# Shaping an antibody interface on a DUF2147 protein

The site on this DUF2147 domain-containing protein from a Hyphomicrobiales bacterium sets exposed hydrophobic side chains beside lysines, asparagines and an aspartate. A binder has to cover the greasy patch without burying polar groups that lack partners.

Target: MKSVLKIGVGMMAGLVMSMGIAQAASVEGVWRTEKGWKIKMYKCGVSYCGRVVGGTTAKDVKNPNKALRSRKMVGVRMIWGMKKSGSGFAGKLYNPNDGKTYSGKMSKIKSNSLTLSGCAFGGLVCKGQIWRK

Starting antibody Fv: VH: EVKLEESGGGLVQPGGSMKLSCAASGFTFSDHAMDWVRQSPEKGLEWVAEIDDEGNGYATNYAESVKGRFTISRDDSRSVVYLQMNNLKPEDTGIYYCTGVWSRYWGQGTTLTVSS VL: DIVLTQSPASLAVSLGQRATISCRASESVKKDGLNYLNWFQQKAGQPPKFLIYAAKKLASGVPARFSGSGSGTDFSLIIHPVEEDDTAVYFCQQRKDETVTFGGGTKLEIK

This is the structural model for those sequences.
């Protein structure tokens, strides 16, 4: 669980059109992780995705596909399938620290913070990290 | 409501083959690993195989007793998981359960009997 | 593979009393602070039912008279007070790494 969430910082690009729009659009923008990485959250089809856009020079060295291990983490989609679930969002989270994909949740969503959680046991046991703008 | 429904069991002779199917509904199938677990009269529950979700590359894992003989696969567009069983042995006899979401959900099972 | 040994193989408990079922693992099922140990209840003619996960957490809809304890290699399922509806076989399962194993089961009867 602890190794699931280590990522960096960002800026709010996706909120320009929030006037008169449902609360679901509040997750868009560039968020900073506790480790300083910058993650851009954006709408991708019927769900939300997240891509590393800065704050790191790390490479994807633990990826299960050996051909991908030399790629830089900047440009990598780490979050996808985030759909409304209760008062937050649920989807998938790639963790480059162990190369595995986990169930993920976004909760406690505010204009300048949210909690991203990685989950084990098919989603039943979760550990959160606060992301900030 | 989550529903898992197995089919394809029956009577087969040693050395034969059988393919089981499990239709799933009530959850986002492509987001979760699926497993087969069997129950024999003498040994209780035995895990057989796992196939991971799309995000984990559909990675497969097998119990040692079935490696090389059994193949787990899935079709996410139809929400179905399969178990192809070749070179069947009498010790493969049992009730075969489809399970999902890390053993949270179980089907009713389908019975395989390997006997001459 | 991690071998799970359950004891006893069966027990009979009076209505209202305490039942304790043991599960011992041949090596630790703890990883990153979590015990990858689950419990299942199987009533006659039914598939197993998800009962307890992560050693101690109750699955949805499971009565509070069920509890789990233990860590690492030694685990217990406790039922108190035992009710008629608890007649079943109980299995532990570990799911720490890439292979999954079950205990041999413990049959609980109400006498």
């Amino acid at each position: 669980m602890k190794s699931v969430l280590k990522i960096g910082v960002g800026m709010m690009a996706g909120l320009v059109m929030s006037m008169g729009i449902a609360q679901a659009a509040s997750v868009e923008g560039v968020w900073r992780t506790e480790k300083g990485w910058k993650i851009k959250m954006y709408k991708c089809g019927v769900s939300y995705c997240g891509r590393v856009v800065g704050g790191t020079t790390a490479k994807d060295v633990k990826n299960p596909n050996k051909a991908l291990r030399s790629r830089k983490m900047v440009g990598v989609r780490m979050i996808w399938g985030m759909k409304k679930s209760g008062s937050g969002f649920a989807g998938k989270l790639y963790n480059p620290n162990d190369g595995k994909t986990y169930s993920g949740k976004m909760s406690k969503i505010k204009s300048n913070s949210l909690t991203l959680s990685g989950c084990a046991f098919g989603g039943l046991v979760c550990k959160g990290q606060i992301w900030r703008k | 409501e989550v529903k898992l429904e197995e089919s394809g069991g029956g009577l087969v002779q040693p050395g034969g083959s059988m393919k089981l199917s499990c239709a799933a509904s009530g959850f986002t199938f492509s987001d979760h690993a699926m497993d087969w677990v069997r129950q024999s009269p003498e040994k209780g529950l035995e895990w057989v195989a796992e196939i991971d979700d799309e995000g984990n590359g559909y990675a497969t894992n097998y119990a040692e007793s079935v490696k090389g003989r059994f193949t787990i696969s899935r079709d996410d567009s139809r929400s179905v998981v399969y178990l192809q069983m070749n070179n069947l042995k009498p010790e493969d006899t049992g009730i075969y359960y489809c399970t999902g979401v890390w053993s949270r959900y179980w089907g009713q099972g389908t019975t395989l009997t390997v006997s001459s | 593979d991690i071998v799970l040994t359950q004891s006893p193989a069966s027990l009979a408990v009076s209505l209202g009393q305490r039942a304790t079922i043991s599960c011992r693992a041949s090596e630790s099922v703890k990883k990153d602070g979590l015990n990858y140990l689950n419990w299942f209840q199987q009533k006659a003619g039914q598939p197993p039912k998800f009962l307890i996960y992560a050693a101690k957490k109750l699955a949805s809809g499971v009565p509070a008279r069920f509890s789990g304890s233990g860590s690492g290699t030694d685990f217990s399922l406790i039922i108190h007070p035992v009710e008629e509806d608890d007649t079943a076989v109980y299995f532990c399962q570990q799911r720490k790494d890439e292979t999954v194993t079950f205990g041999g089961g413990t049959k609980l009867e109400i006498k």

H: and L: mark the binder's heavy and light chains, each numbered sequentially; unprefixed residues belong to the target. All structures and binding changes were computed, not measured. Each variant was built on, and compared with, the best design so far, and only improvements were kept.

## Variant 1

H:Asp31Asn + L:Tyr36His + L:Tyr53Asp likely made a far looser binder. CDR-H1's H:Asp31 had hydrogen-bonded to Lys92, CDR-L1's L:Tyr36 had rested on Phe121, and framework L:Tyr53 had covered Phe121, Leu124 and Val125. No reliable pose emerged, but a carboxylate facing that hydrophobic patch was a plausible liability.

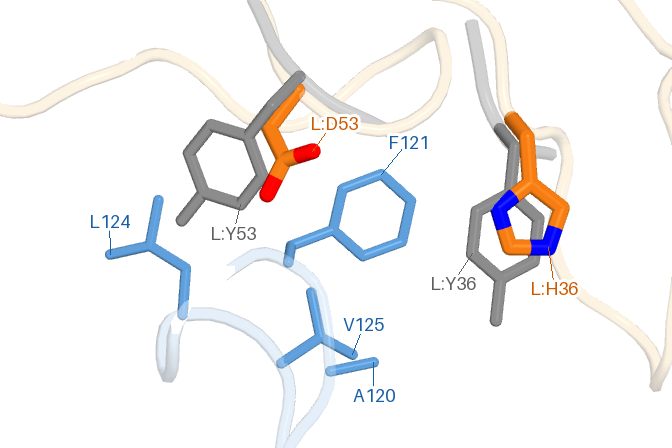
L:Tyr53Asp and L:Tyr36His laid onto the earlier pose near Phe121, Leu124 and Val125, with old side chains gray, new ones orange and target residues blue. These views use one predicted model apiece and draw its polar contacts as dashes; the description keeps to bonds found in a majority of the models.

## Variant 2

With H:Gly55Ala + L:Tyr36Phe + L:Glu98Asp + L:Thr99Val, the predicted result was improved binding. In CDR-H2, H:Ala55 traded glycine's backbone hydrogen bond to Thr101 for packing against it. L:Phe36 stayed on Phe121, suggesting the hydroxyl was dispensable, while neither CDR-L3 position made steady contact. All four were carried forward.

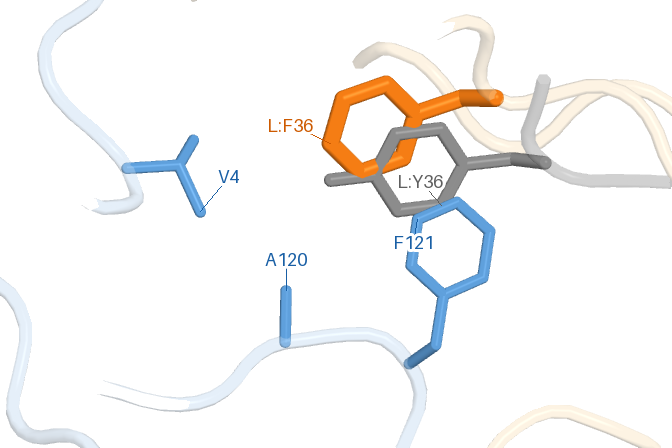
L:Tyr36Phe beside Ala120 and Phe121.

## Variant 3

After H:Arg104Leu + L:Leu34Phe + L:Val99Arg, the modelled hold on the target was much looser. CDR-H3's H:Arg104 had hydrogen-bonded to the Gly122 backbone and lain against Leu124; leucine has no side-chain donor. CDR-L1's L:Leu34 had touched Val125, where a ring may have fitted poorly, and L:Val99 had no steady partner. Without a dependable pose, the cause stayed uncertain.

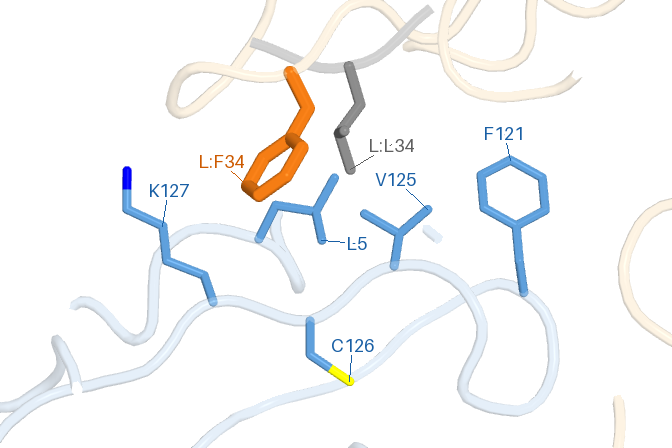
L:Leu34Phe near Phe121, Val125 and Lys127.

## Variant 4

Once H:Val101Leu + H:Arg104Thr were made, the predicted grip weakened sharply, and the pose was again unresolved. Leucine added bulk where CDR-H3's H:Val101 had met Gly122, and threonine lacked arginine's reach toward that loop. Removing H:Arg104 was shared with variant 3, making it a suspect.

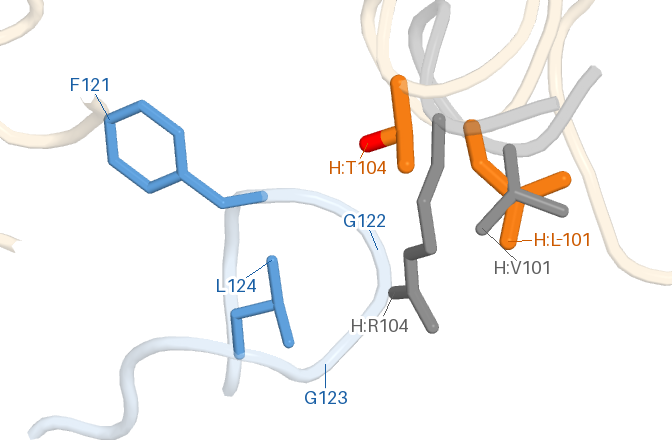
H:Arg104Thr and H:Val101Leu near Phe121, Gly122 and Leu124.

## Variant 5

H:Ala55Gly + H:Asn56Leu drew an unfavorable binding prediction. H:Gly55 gave up packing on Thr101 and made a backbone hydrogen bond to Trp80. H:Leu56 still touched Thr101 but lost asparagine's hydrogen bond to its backbone. An exposed strand backbone probably suited an amide better than a hydrocarbon.

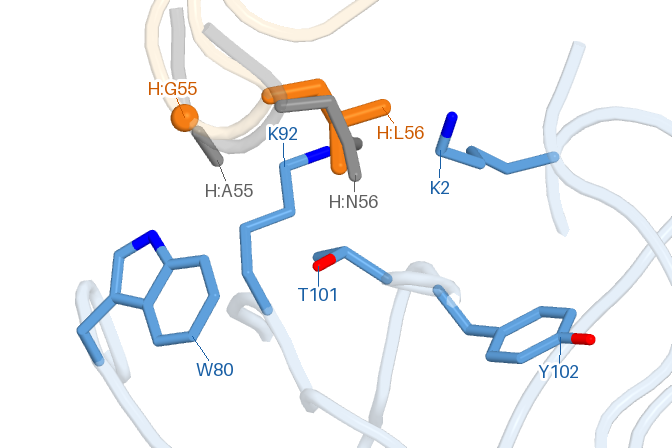
H:Asn56Leu and H:Ala55Gly near Trp80 and Thr101, with the old binder laid onto the new pose.

## Variant 6

H:Ala55Gly + L:Phe36Trp + L:Asn38Gln was expected to weaken the complex. H:Gly55 again replaced packing with a backbone hydrogen bond, this time to Thr101. L:Trp36 reached beyond Phe121 to Val4 and Ala120, and CDR-L1's L:Gln38 pressed on Phe121, which asparagine had only grazed. But the pose shifted and H:Arg104 lost its bond to Gly122, so the extra bulk may have displaced the binder.

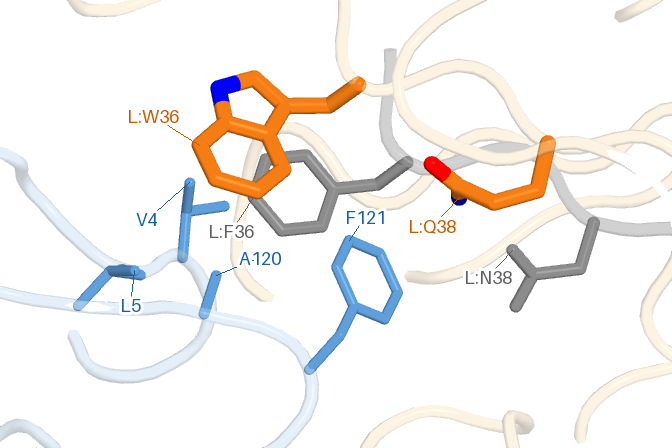
L:Phe36Trp and L:Asn38Gln near Val4, Ala120 and Phe121.

## Variant 7

H:Ala33Pro + L:Asp32Asn + L:Leu34Ile likely made a tighter binder, and became the best design so far. In CDR-L1, L:Asn32 kept the backbone hydrogen bond to Lys127, and L:Ile34 stayed on Val125. H:Pro33 made no steady contact, though it may have stiffened CDR-H1. Elsewhere, H:Trp102 gained Ala120, and H:Val101 and L:Arg95 gained Phe121, perhaps offsetting losses that included H:Arg104's bond to Gly122.

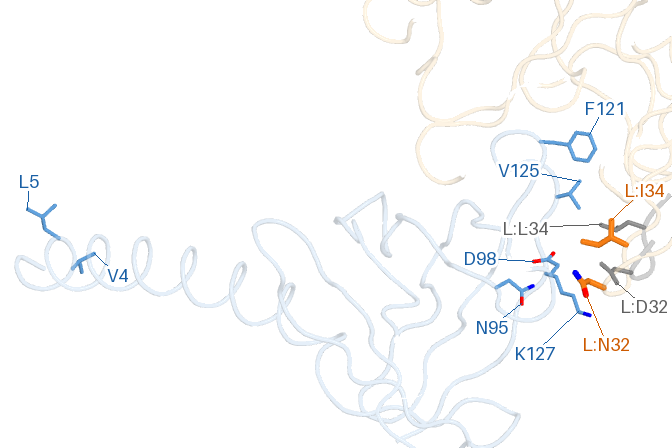
L:Asp32Asn and L:Leu34Ile near Asp98, Val125 and Lys127.

## Variant 8

Taking on H:Ala55Leu + H:Trp102Ile brought a large predicted loss of binding. H:Leu55 touched Lys92 and Thr101, as alanine by then did. In CDR-H3, however, H:Trp102 had spanned Tyr102, Ala120 and Phe121, whereas isoleucine reached only Phe121, a residue that several other binder side chains now left. Losing the broad indole was the likelier cause.

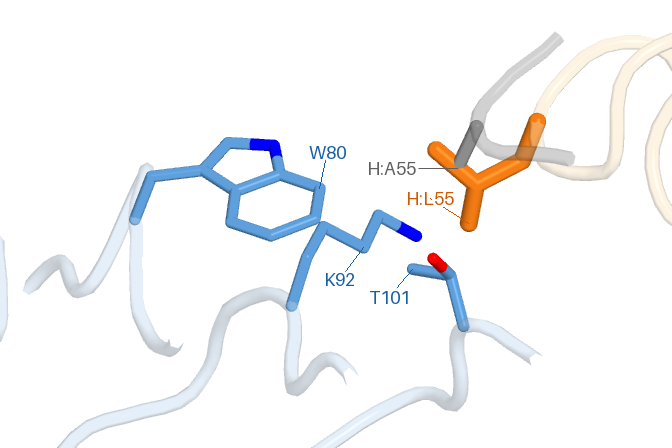
H:Ala55Leu near Trp80, Lys92 and Thr101.

## Variant 9

After H:Asp52Asn + H:Gly57Leu + H:Ser103Met, the binder was predicted to hold on more tightly, and all three were kept. The contacts did not explain why. H:Asp52 had only brushed Lys100, none of the new CDR-H2 or CDR-H3 residues steadily touched the target, and H:Val101 and L:Arg95 left Phe121.

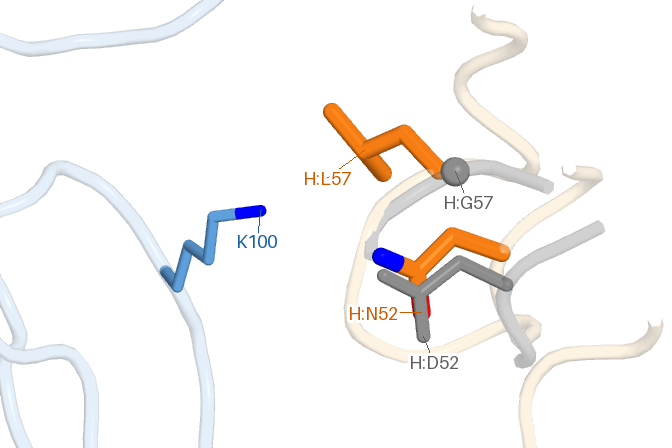
H:Asp52Asn and H:Gly57Leu with Lys100.

## Variant 10

Once L:Asn32Phe + L:Phe36Tyr were made, the computed grip tightened, giving a new best design so far. L:Asn32 had by then only skimmed the target, whereas phenylalanine lay against Asn95, Asn97 and Asp98. Amide and carboxylate groups have flat faces, which may have suited a ring. The restored L:Tyr36 touched Ala120 as well as Phe121.

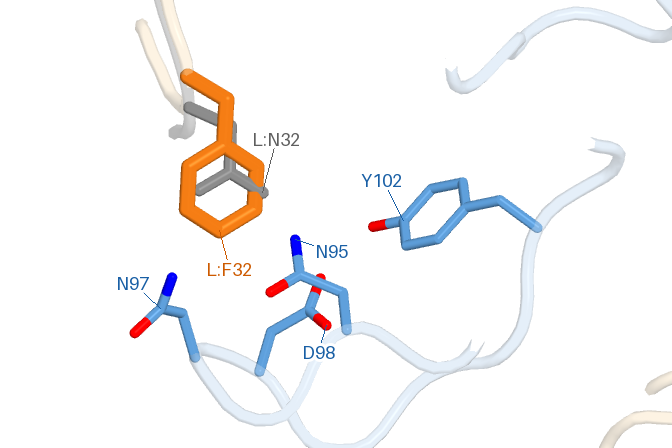
L:Asn32Phe near Asn95, Asn97 and Asp98.

## Variant 11

For H:Pro33Ala + H:Asn52Asp + L:Phe32Asp + L:Asp97Ser, the computed effect on binding was unfavorable. L:Asp32 recovered the backbone hydrogen bond to Lys127 but abandoned the ring's packing, probably a poor trade so near the acidic Asp98. CDR-L3's L:Ser97 lost a faint contact with Lys100, and neither heavy-chain position made steady contact before or after.

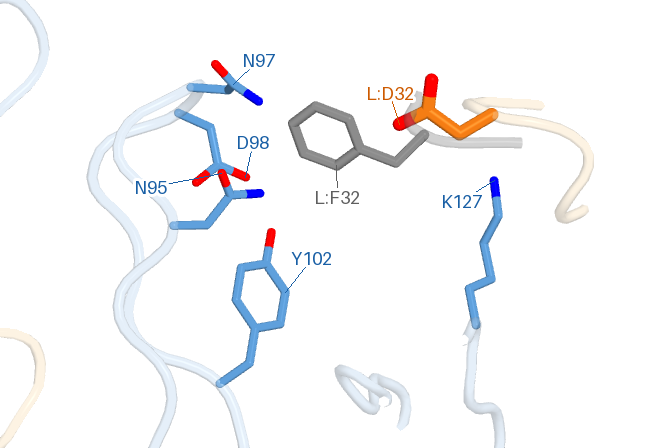
L:Phe32Asp near Asn95, Asn97, Asp98 and Lys127.

## Variant 12

H:Asp31Lys + H:Asn56Ala was expected to weaken the complex greatly. H:Asp31 had formed a salt bridge with Lys92; lysine offered a like charge and scarcely touched it. H:Ala56 lost both the hydrogen bond and the packing at Thr101. A new bridge from H:Asp53 to Lys92 apparently could not compensate.

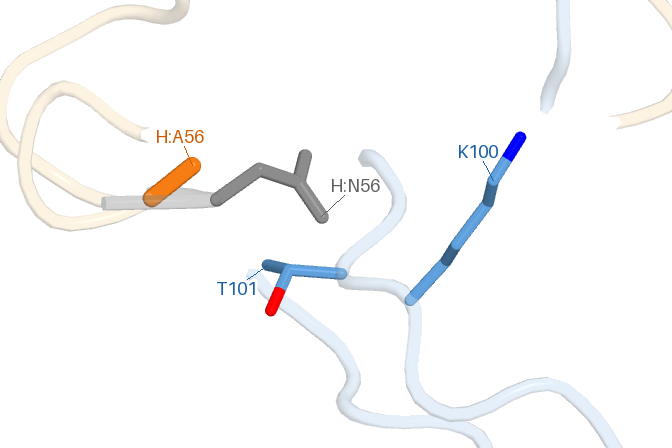
H:Asn56Ala near Lys100 and Thr101.

## Variant 13

L:Phe32Met + L:Asp98Ser likely made a looser binder. Methionine retained only Asp98 among the ring's partners, and serine gave up the salt bridge that L:Asp98 had by then formed with Lys100. H:Arg104 also lost a hydrogen bond to the Phe121 backbone. Any of these could have contributed.

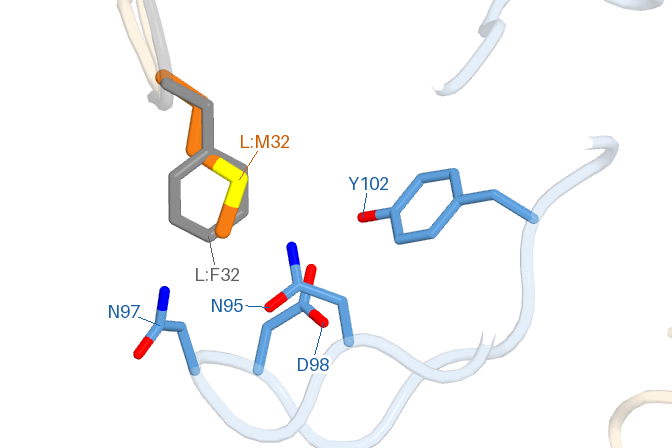
L:Phe32Met near Asn95, Asn97 and Asp98.

## Variant 14

With L:Phe32Met + L:Tyr36Arg, the predicted result was a loss of binding. L:Met32 merely grazed Asn95, Asp98 and Lys127, and L:Arg36 hardly reached Ala120 and Phe121. Flexible chains seemed poor substitutes for flat rings, particularly a charged chain beside Phe121.

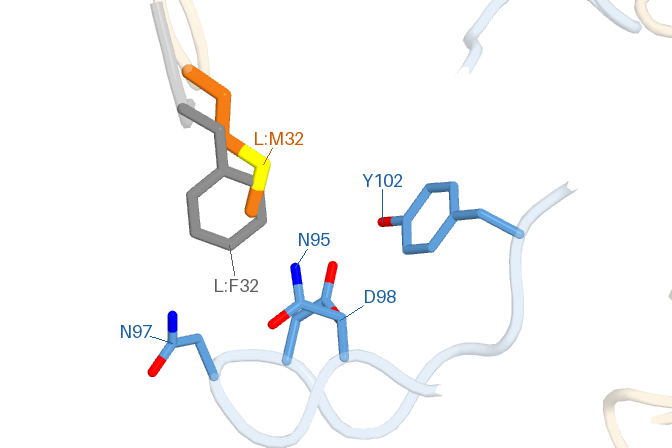
L:Phe32Met beside Asn95, Asn97, Asp98 and Tyr102.

## What this target wants

Variant 10 was the best overall, predicted to bind far better than the start, with a confidently modelled interface.

Final design: VH: EVKLEESGGGLVQPGGSMKLSCAASGFTFSDHPMDWVRQSPEKGLEWVAEINDEANLYATNYAESVKGRFTISRDDSRSVVYLQMNNLKPEDTGIYYCTGVWMRYWGQGTTLTVSS VL: DIVLTQSPASLAVSLGQRATISCRASESVKKFGINYLNWFQQKAGQPPKFLIYAAKKLASGVPARFSGSGSGTDFSLIIHPVEEDDTAVYFCQQRKDDVVTFGGGTKLEIK

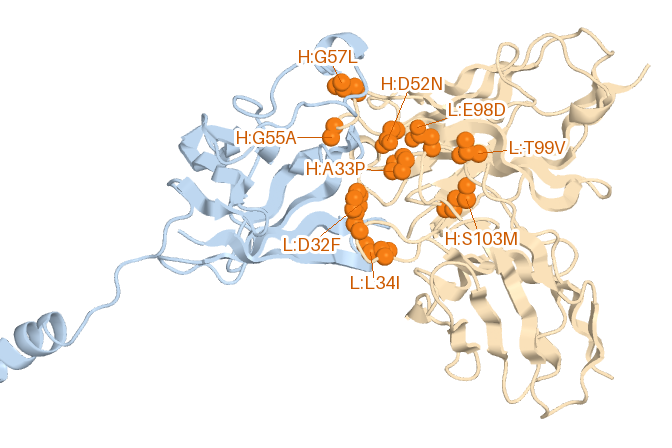
The whole final complex, with the target pale blue, the binder pale orange and side chains that differ from the start as orange spheres.

Mutations always came in groups, so single-residue preferences remained inferences. The predictions favored aromatic cover for Ala120 and Phe121, from H:Trp102 and a tyrosine or phenylalanine at L:36. L:Ile34, L:Phe50 and L:Tyr53 covered Leu124 and Val125, while L:Phe32 lay across Asn95, Asn97 and Asp98.

Around this packing, they favored acids at H:31 and L:98 for Lys92 and Lys100, a small alanine at H:55, asparagine at H:56 for the Thr101 backbone, and arginine at H:104 beside the Phe121–Gly122 loop. They disfavored combinations that put charge on the hydrophobic patch, set lysine against Lys92, removed those backbone-binding side chains, or swapped the rings for flexible or oversized residues.